Researcher: The target is pyruvate kinase from Bacillales, possibly just one domain of it: MNSHKYTLDRYEGDYAIFLKRPDELEQLRIHKQNLGQELEEGVIVQITEDGKGYTIELLQEDTKNAKKQINDLINELKNKNK

The starting binder is an antibody Fv with these heavy and light chains: VH: QVQLVQSGAEVKKPGSSVKVSCKASGGIISNLVISWVRQAPGQGLEWMGWIPSARGKTNYAQKFQGRVIITADESSNTAYMELNSLKSEDTAVYYCAKLYKDKEGDGERTRRIGFDIWGQGTMVTVSS VL: DIVLTQTPLSLPVSLGDQASISCRSSQSLLNSDGNTYLHWYLQKPGQSPKLLIYKVSNRFSGVPDRFSGSGSGTDFTLKISRVEAEDLGVYFCSQKDENGVFTFGAGTKLELK

Where do they meet?

Modeller: All the structures and outcomes here are computed, not measured. The site centers on the target's Pro22–Leu25 loop and the strand from Glu26 to Arg29. The antibody's CDR-H3 loop runs alongside, pairing backbone to backbone, while CDR-H2, CDR-L1 and CDR-L3 meet the largely acidic surface around it. Antibody residues carry H: or L: for heavy or light chain, numbered sequentially along each, and target residues have no prefix. Each variant is built on and compared with the baseline, the best design so far.

Researcher: What happens with H:aspartate 102 to glutamate? The aspartate is in CDR-H3 and has no steady contact with the target.

Modeller: That change is strongly favored by the calculation and enters the baseline. The glutamate makes no steady contact either, so the contacts don't explain the gain. It keeps the charge and adds one methylene group, which might suit the loop's own shape.

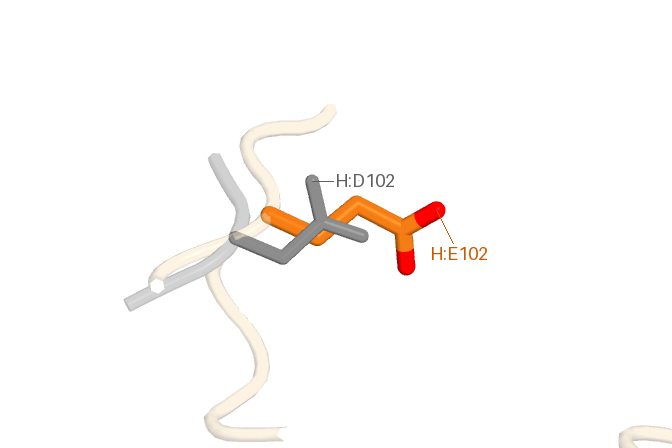
H:aspartate 102 to glutamate, with no target residue near enough to draw; close-ups show the old side chain in gray, the new one in orange and target residues in blue. Here and below, any dashes link polar atoms that lie close in one sampled model; a bond that most other predictions lack is treated as absent in the text.

Researcher: And H:glycine 114 to alanine, another CDR-H3 position with no lasting hold on the target?

Modeller: It is predicted to be harmless, with no gain, so the baseline stands. Alanine also stays clear of the target. It restricts a backbone more than glycine does, but that appears to matter little here.

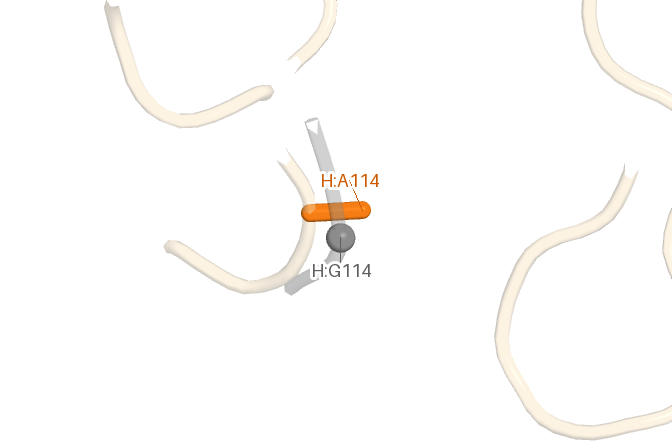
H:glycine 114 to alanine, with no target residue close enough to show.

Researcher: In CDR-L3, L:Glu98 only grazes Pro22 and Asp23. What about L:glutamate 98 to methionine?

Modeller: The predicted effect is neutral, and the glutamate stays. Methionine grazes the same residues. Removing a negative charge near Asp23 might sound useful, but the contact is probably too faint to count.

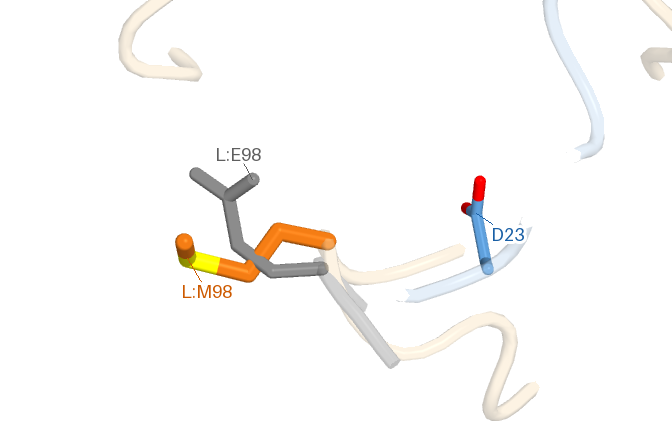
L:glutamate 98 to methionine, beside the target's Asp23.

Researcher: H:Thr110 in CDR-H3 hydrogen-bonds to Gln27, backbone to backbone. How does H:threonine 110 to isoleucine fare?

Modeller: It is expected to enhance affinity, and it is carried forward. Isoleucine keeps the backbone bond and also packs against Gln27. Both residues branch at the beta carbon, which suits an extended strand, so isoleucine probably preserves the pairing while offering more nonpolar surface.

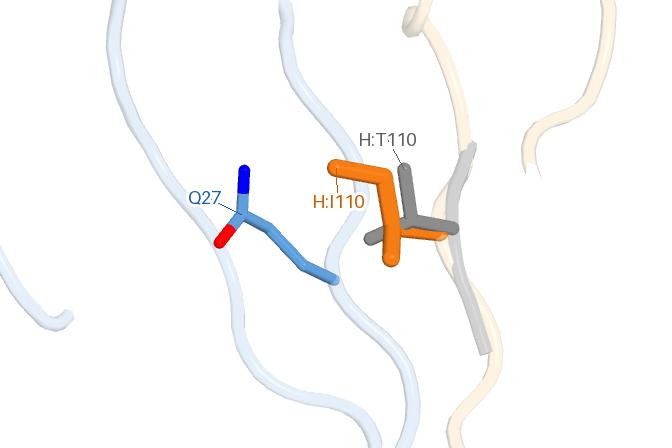
H:threonine 110 to isoleucine, with the target's Gln27.

Researcher: Nearby, H:Arg112 pairs its backbone with that of Leu25 and rests against that residue. What does H:arginine 112 to methionine do?

Modeller: The calculation disfavors it, so arginine remains. Methionine keeps both interactions, but H:Leu99, elsewhere in CDR-H3, loses its packing on Leu25. The cost may come from methionine unsettling the neighbors that enclose this leucine.

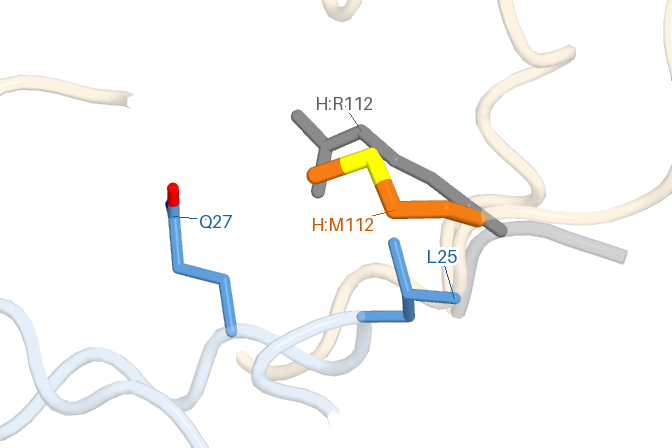
H:arginine 112 to methionine, with the target's Leu25 and Gln27.

Researcher: What about H:serine 30 to arginine in CDR-H1, where the serine makes no steady target contact?

Modeller: Affinity is expected to stay about the same, and the change is not kept. The arginine finds no steady partner. Even against an acidic target, a positive charge presumably needs a carboxylate within reach.

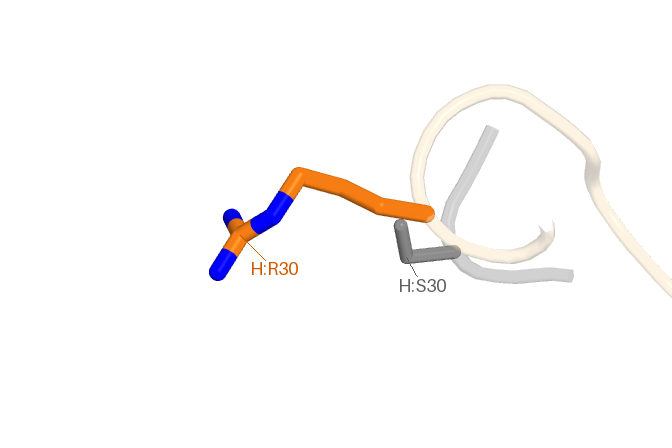
H:serine 30 to arginine, with no target residue within drawing range.

Researcher: L:Asn99 in CDR-L3 brushes Pro22 and Asp23. How about L:asparagine 99 to arginine?

Modeller: The calculation neither favors nor disfavors it, leaving the baseline as it is. Arginine brushes the same residues without forming a salt bridge to Asp23, so this position may be poorly placed to use the charge.

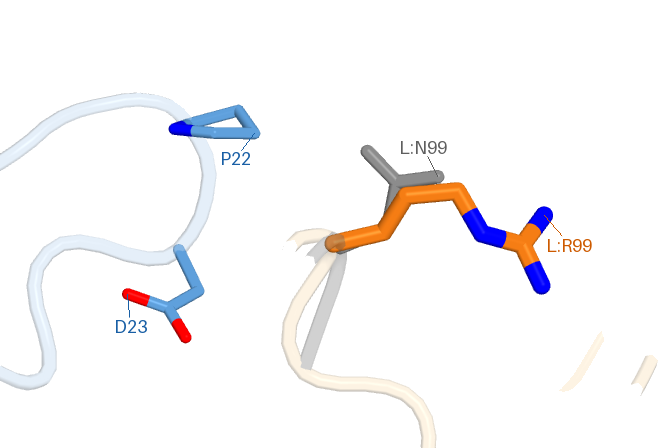
L:asparagine 99 to arginine, near the target's Pro22 and Asp23.

Researcher: H:Ile110 has its backbone bond and its packing with Gln27. What comes of H:isoleucine 110 to leucine?

Modeller: The predicted effect is strongly negative, and isoleucine stays. Leucine makes the same kinds of contact, so those don't account for the difference. The two are isomers, but leucine branches one carbon farther out. My inference is that beta branching, shared by threonine and isoleucine, helps hold this stretch in its pairing shape.

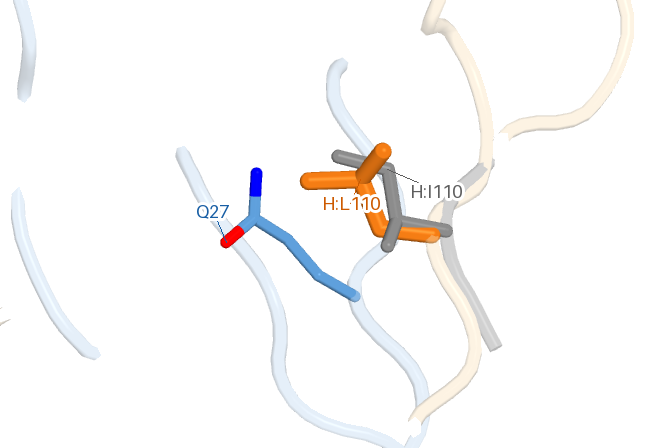
H:isoleucine 110 to leucine, with the target's Gln27.

Researcher: Take H:aspartate 106 to glycine together with H:arginine 112 to methionine. In CDR-H3, the aspartate's backbone hydrogen-bonds to Arg29, and the arginine pairs with and packs against Leu25.

Modeller: That pair is expected to reduce affinity sharply and is dropped. Glycine loses the bond and hardly reaches Arg29. Methionine retains the local contacts, but H:Leu99 again leaves Leu25, and L:Asp33 loses its salt bridge to Lys20. Methionine alone is already unfavorable. A flexible glycine may add to the cost, though no variant tests it separately.

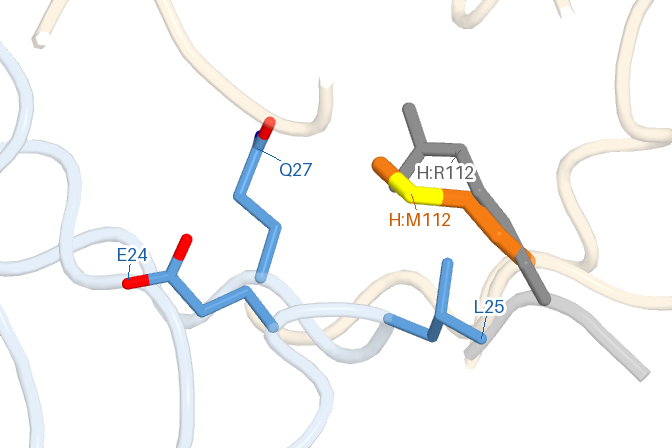
H:arginine 112 to methionine, with the target's Glu24, Leu25 and Gln27.

Researcher: What about H:glutamate 108 to isoleucine with L:asparagine 31 to glutamine? The glutamate, in CDR-H3, pairs backbones with Arg29, while the asparagine, in CDR-L1, has no steady target contact.

Modeller: Together they are predicted to be harmless but no help, so neither is kept. Isoleucine maintains the backbone bond, and glutamine stays out of contact. A bond between backbones needs no particular side chain, which may explain the tolerance.

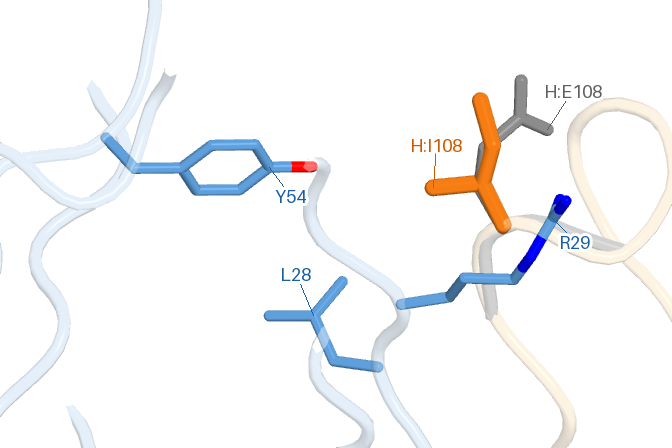
H:glutamate 108 to isoleucine, with the target's Leu28, Arg29 and Tyr54.

Researcher: In this baseline, H:Lys57 of CDR-H2 lies lightly against Pro22, Asp23 and Glu24. And H:lysine 57 to arginine?

Modeller: No appreciable shift in affinity is expected, and lysine stays. Arginine packs against Glu24 but also brings its charge close to the target's Arg21. The added contact and the repulsion may cancel.

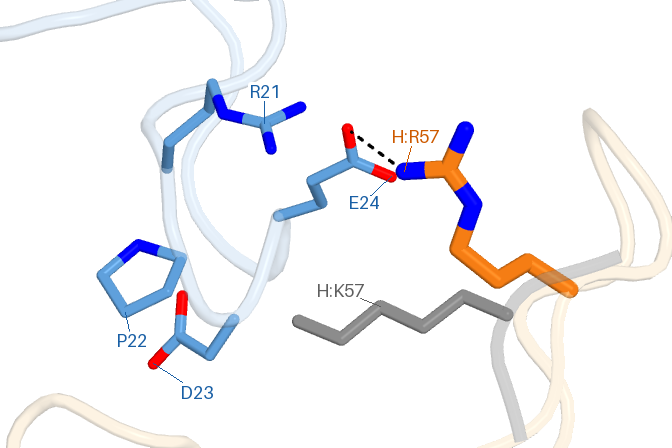
H:lysine 57 to arginine, with the target's Arg21, Pro22, Asp23 and Glu24.

Researcher: Consider H:proline 52 to aspartate, in CDR-H2, with H:glycine 114 to alanine. Neither old residue touches the target steadily.

Modeller: The combination is predicted to be helpful, and both changes join the baseline. Neither new residue makes steady contact, but the surroundings shift. H:Val33 now packs on Leu25, while L:Lys96 stops doing so. H:Arg55 gives up its hydrogen bond to the Asp9 backbone, settles against Leu19 and comes near the like charge of Arg10.

Replacing a rigid proline may let CDR-H2 reseat itself. The alanine alone is neutral on an earlier baseline, but the aspartate never appears alone, so the gain belongs to the pair.

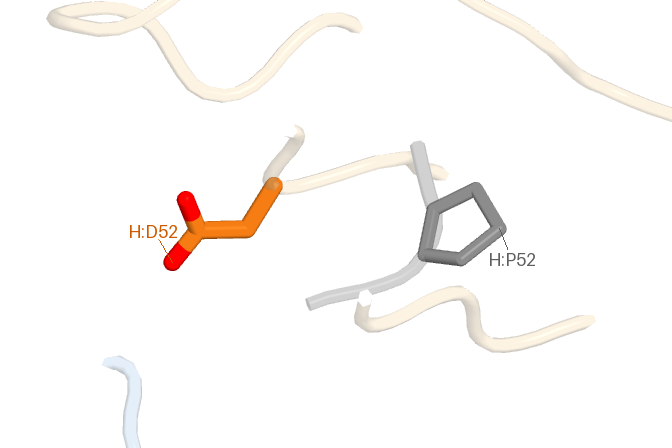
H:proline 52 to aspartate, with the old binder laid onto the new pose and no target residue near enough to draw.

Researcher: H:Ser30 still has no steady target contact. What does H:serine 30 to arginine do on this baseline?

Modeller: Its predicted effect is again neutral, so serine remains. The arginine still has no partner, suggesting that the rearrangement brings this part of CDR-H1 no nearer to being useful.

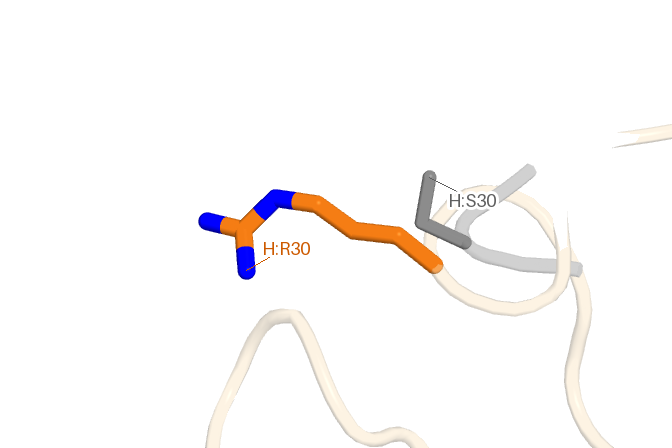
H:serine 30 to arginine, with no target residue close enough to appear.

Researcher: How about H:isoleucine 110 to methionine with L:glycine 100 to tyrosine? The isoleucine now shows only its backbone bond to Gln27, and the glycine's backbone, in CDR-L3, hydrogen-bonds to Asp23.

Modeller: This variant is heavily disfavored by the calculation and is set aside. Methionine keeps the backbone bond and packs on Gln27. Tyrosine loses the bond to Asp23, packs against Asp23, Leu25 and Glu26, and hydrogen-bonds to Glu26. H:Asp52 also reaches Leu25. However, H:Leu99 loses Leu25, and H:Arg109 loses both its packing and its salt bridge with Glu26.

The bulky ring may displace better contacts than it makes, and methionine lacks beta branching. Either change, or both, could be responsible.

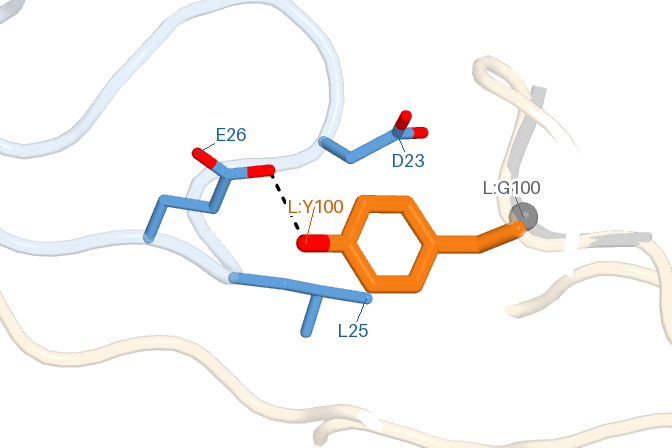
L:glycine 100 to tyrosine, with the old binder laid onto the new pose and the target's Asp23, Leu25 and Glu26 shown.

Researcher: H:Arg112 still has its backbone bond and packing with Leu25. What about H:arginine 112 to alanine?

Modeller: It is predicted to be harmless, though without benefit, so the baseline keeps arginine. Alanine preserves both interactions. This position therefore seems to need neither charge nor length. Methionine's penalty, seen on an earlier baseline, more likely reflects how that particular side chain fits among its neighbors.

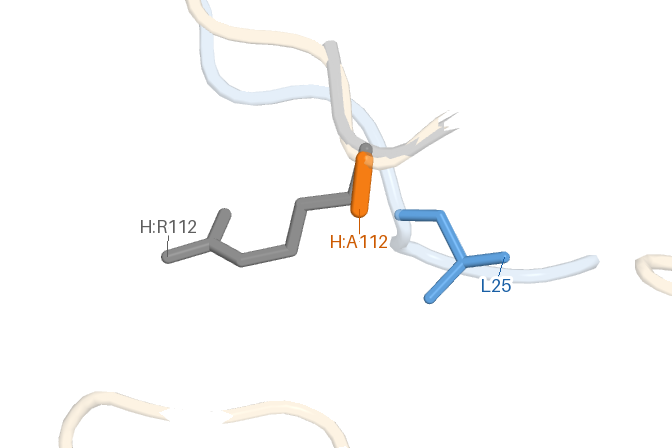
H:arginine 112 to alanine, with the target's Leu25.

Researcher: Within CDR-H3, take H:glycine 107 to aspartate and H:arginine 111 to asparagine. The glycine skims Arg29, and the arginine packs against Glu26 and forms a salt bridge with it.

Modeller: A large reduction in affinity is expected, and neither is adopted. Aspartate still only skims Arg29. Asparagine packs on Glu26 without the salt bridge, and H:Arg109 loses its hold on Glu26 too. H:Glu108 gains a hydrogen bond and packing with Tyr54, L:Asp33 packs on Lys20, and H:Arg55 moves away from Arg10, but these apparently don't compensate. Leaving Glu26 without its positive partners is a plausible cause, although replacing the glycine could also strain the loop.

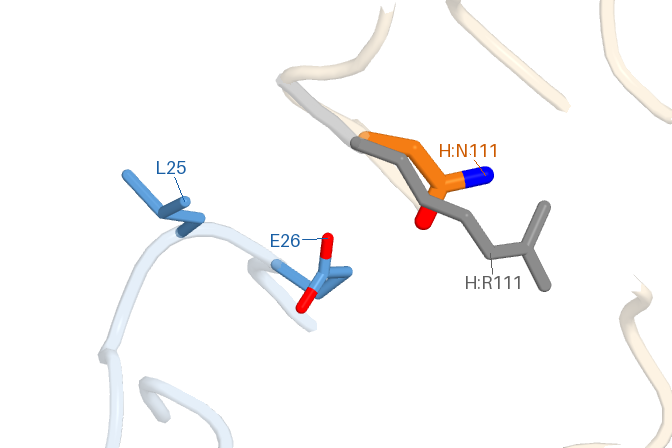
H:arginine 111 to asparagine, with the target's Leu25 and Glu26.

Researcher: And H:arginine 109 to glycine with L:asparagine 99 to leucine? This CDR-H3 arginine hydrogen-bonds to Tyr6, packs on Glu26 and Leu28, and forms salt bridges with Glu26 and Glu49. The asparagine just brushes Pro22 and Asp23.

Modeller: The pair is predicted to be very harmful, so the baseline stands. The complex no longer settles into a reliable arrangement, and I can't describe new contacts. Glycine removes a well-connected side chain and loosens the backbone, which makes it the likelier cause, but the two changes are not separated.

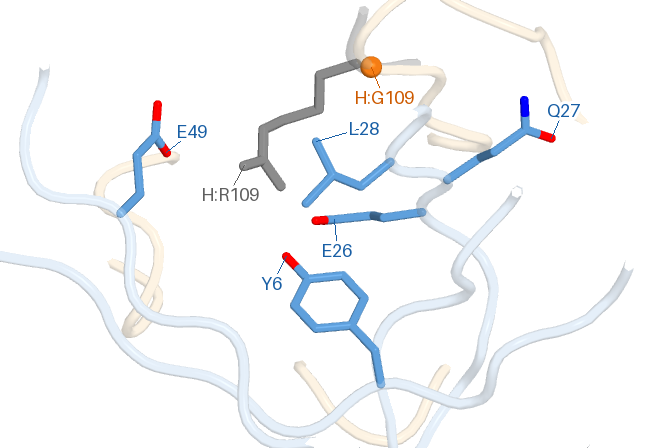
H:arginine 109 to glycine, with the target's Tyr6, Glu26, Gln27, Leu28 and Glu49.

Researcher: Which design comes out best overall?

Modeller: The one carrying H:Asp52, H:Glu102, H:Ile110 and H:Ala114, with the light chain unchanged: VH: QVQLVQSGAEVKKPGSSVKVSCKASGGIISNLVISWVRQAPGQGLEWMGWIDSARGKTNYAQKFQGRVIITADESSNTAYMELNSLKSEDTAVYYCAKLYKEKEGDGERIRRIAFDIWGQGTMVTVSS VL: DIVLTQTPLSLPVSLGDQASISCRSSQSLLNSDGNTYLHWYLQKPGQSPKLLIYKVSNRFSGVPDRFSGSGSGTDFTLKISRVEAEDLGVYFCSQKDENGVFTFGAGTKLELK

The calculation strongly favors it over the start, and its interface is confidently predicted.

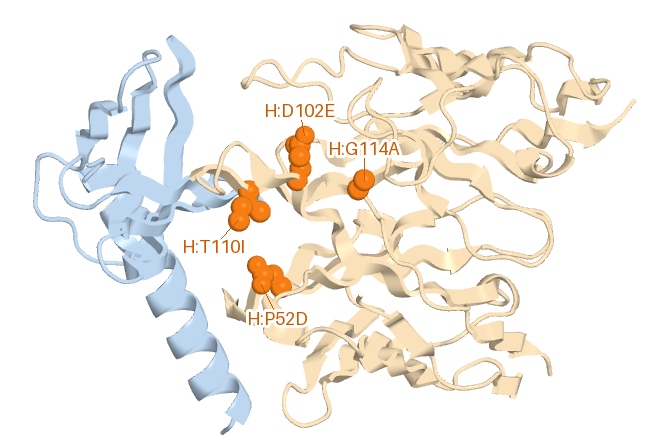
The whole final complex, with the target in pale blue, the binder in pale orange and the side chains that differ from the start as orange spheres.

Researcher: What does this target want from a binder?

Modeller: The predictions favor a CDR-H3 that pairs its backbone with Leu25, Gln27 and Arg29 through H:112, H:110 and H:108. H:110 does best with a beta-branched, nonpolar side chain, while H:108 and H:112 allow some variety. Between them, the arginines at H:109 and H:111 supply long, positive side chains for Glu26, with H:Arg109 also reaching Tyr6, Leu28 and Glu49.

Leu25 sits among the nonpolar side chains of H:Val33, H:Trp50 and H:Leu99. Around it, opposite charges meet: H:Arg55 with Asp9, H:Lys57 with Glu24, L:Lys96 with Asp23, and L:Asp33 with Lys20. Away from direct contact, the predictions favor glutamate at H:102 and the combination of H:Asp52 and H:Ala114.

They argue against leucine at H:110, methionine at H:112, and variants that strip Glu26 of its arginines or pull H:Leu99 off Leu25. Bulk at L:100 and glycine at H:106 are suspect, though seen only alongside other changes. Extra positive charge with no partner in reach brings no predicted gain.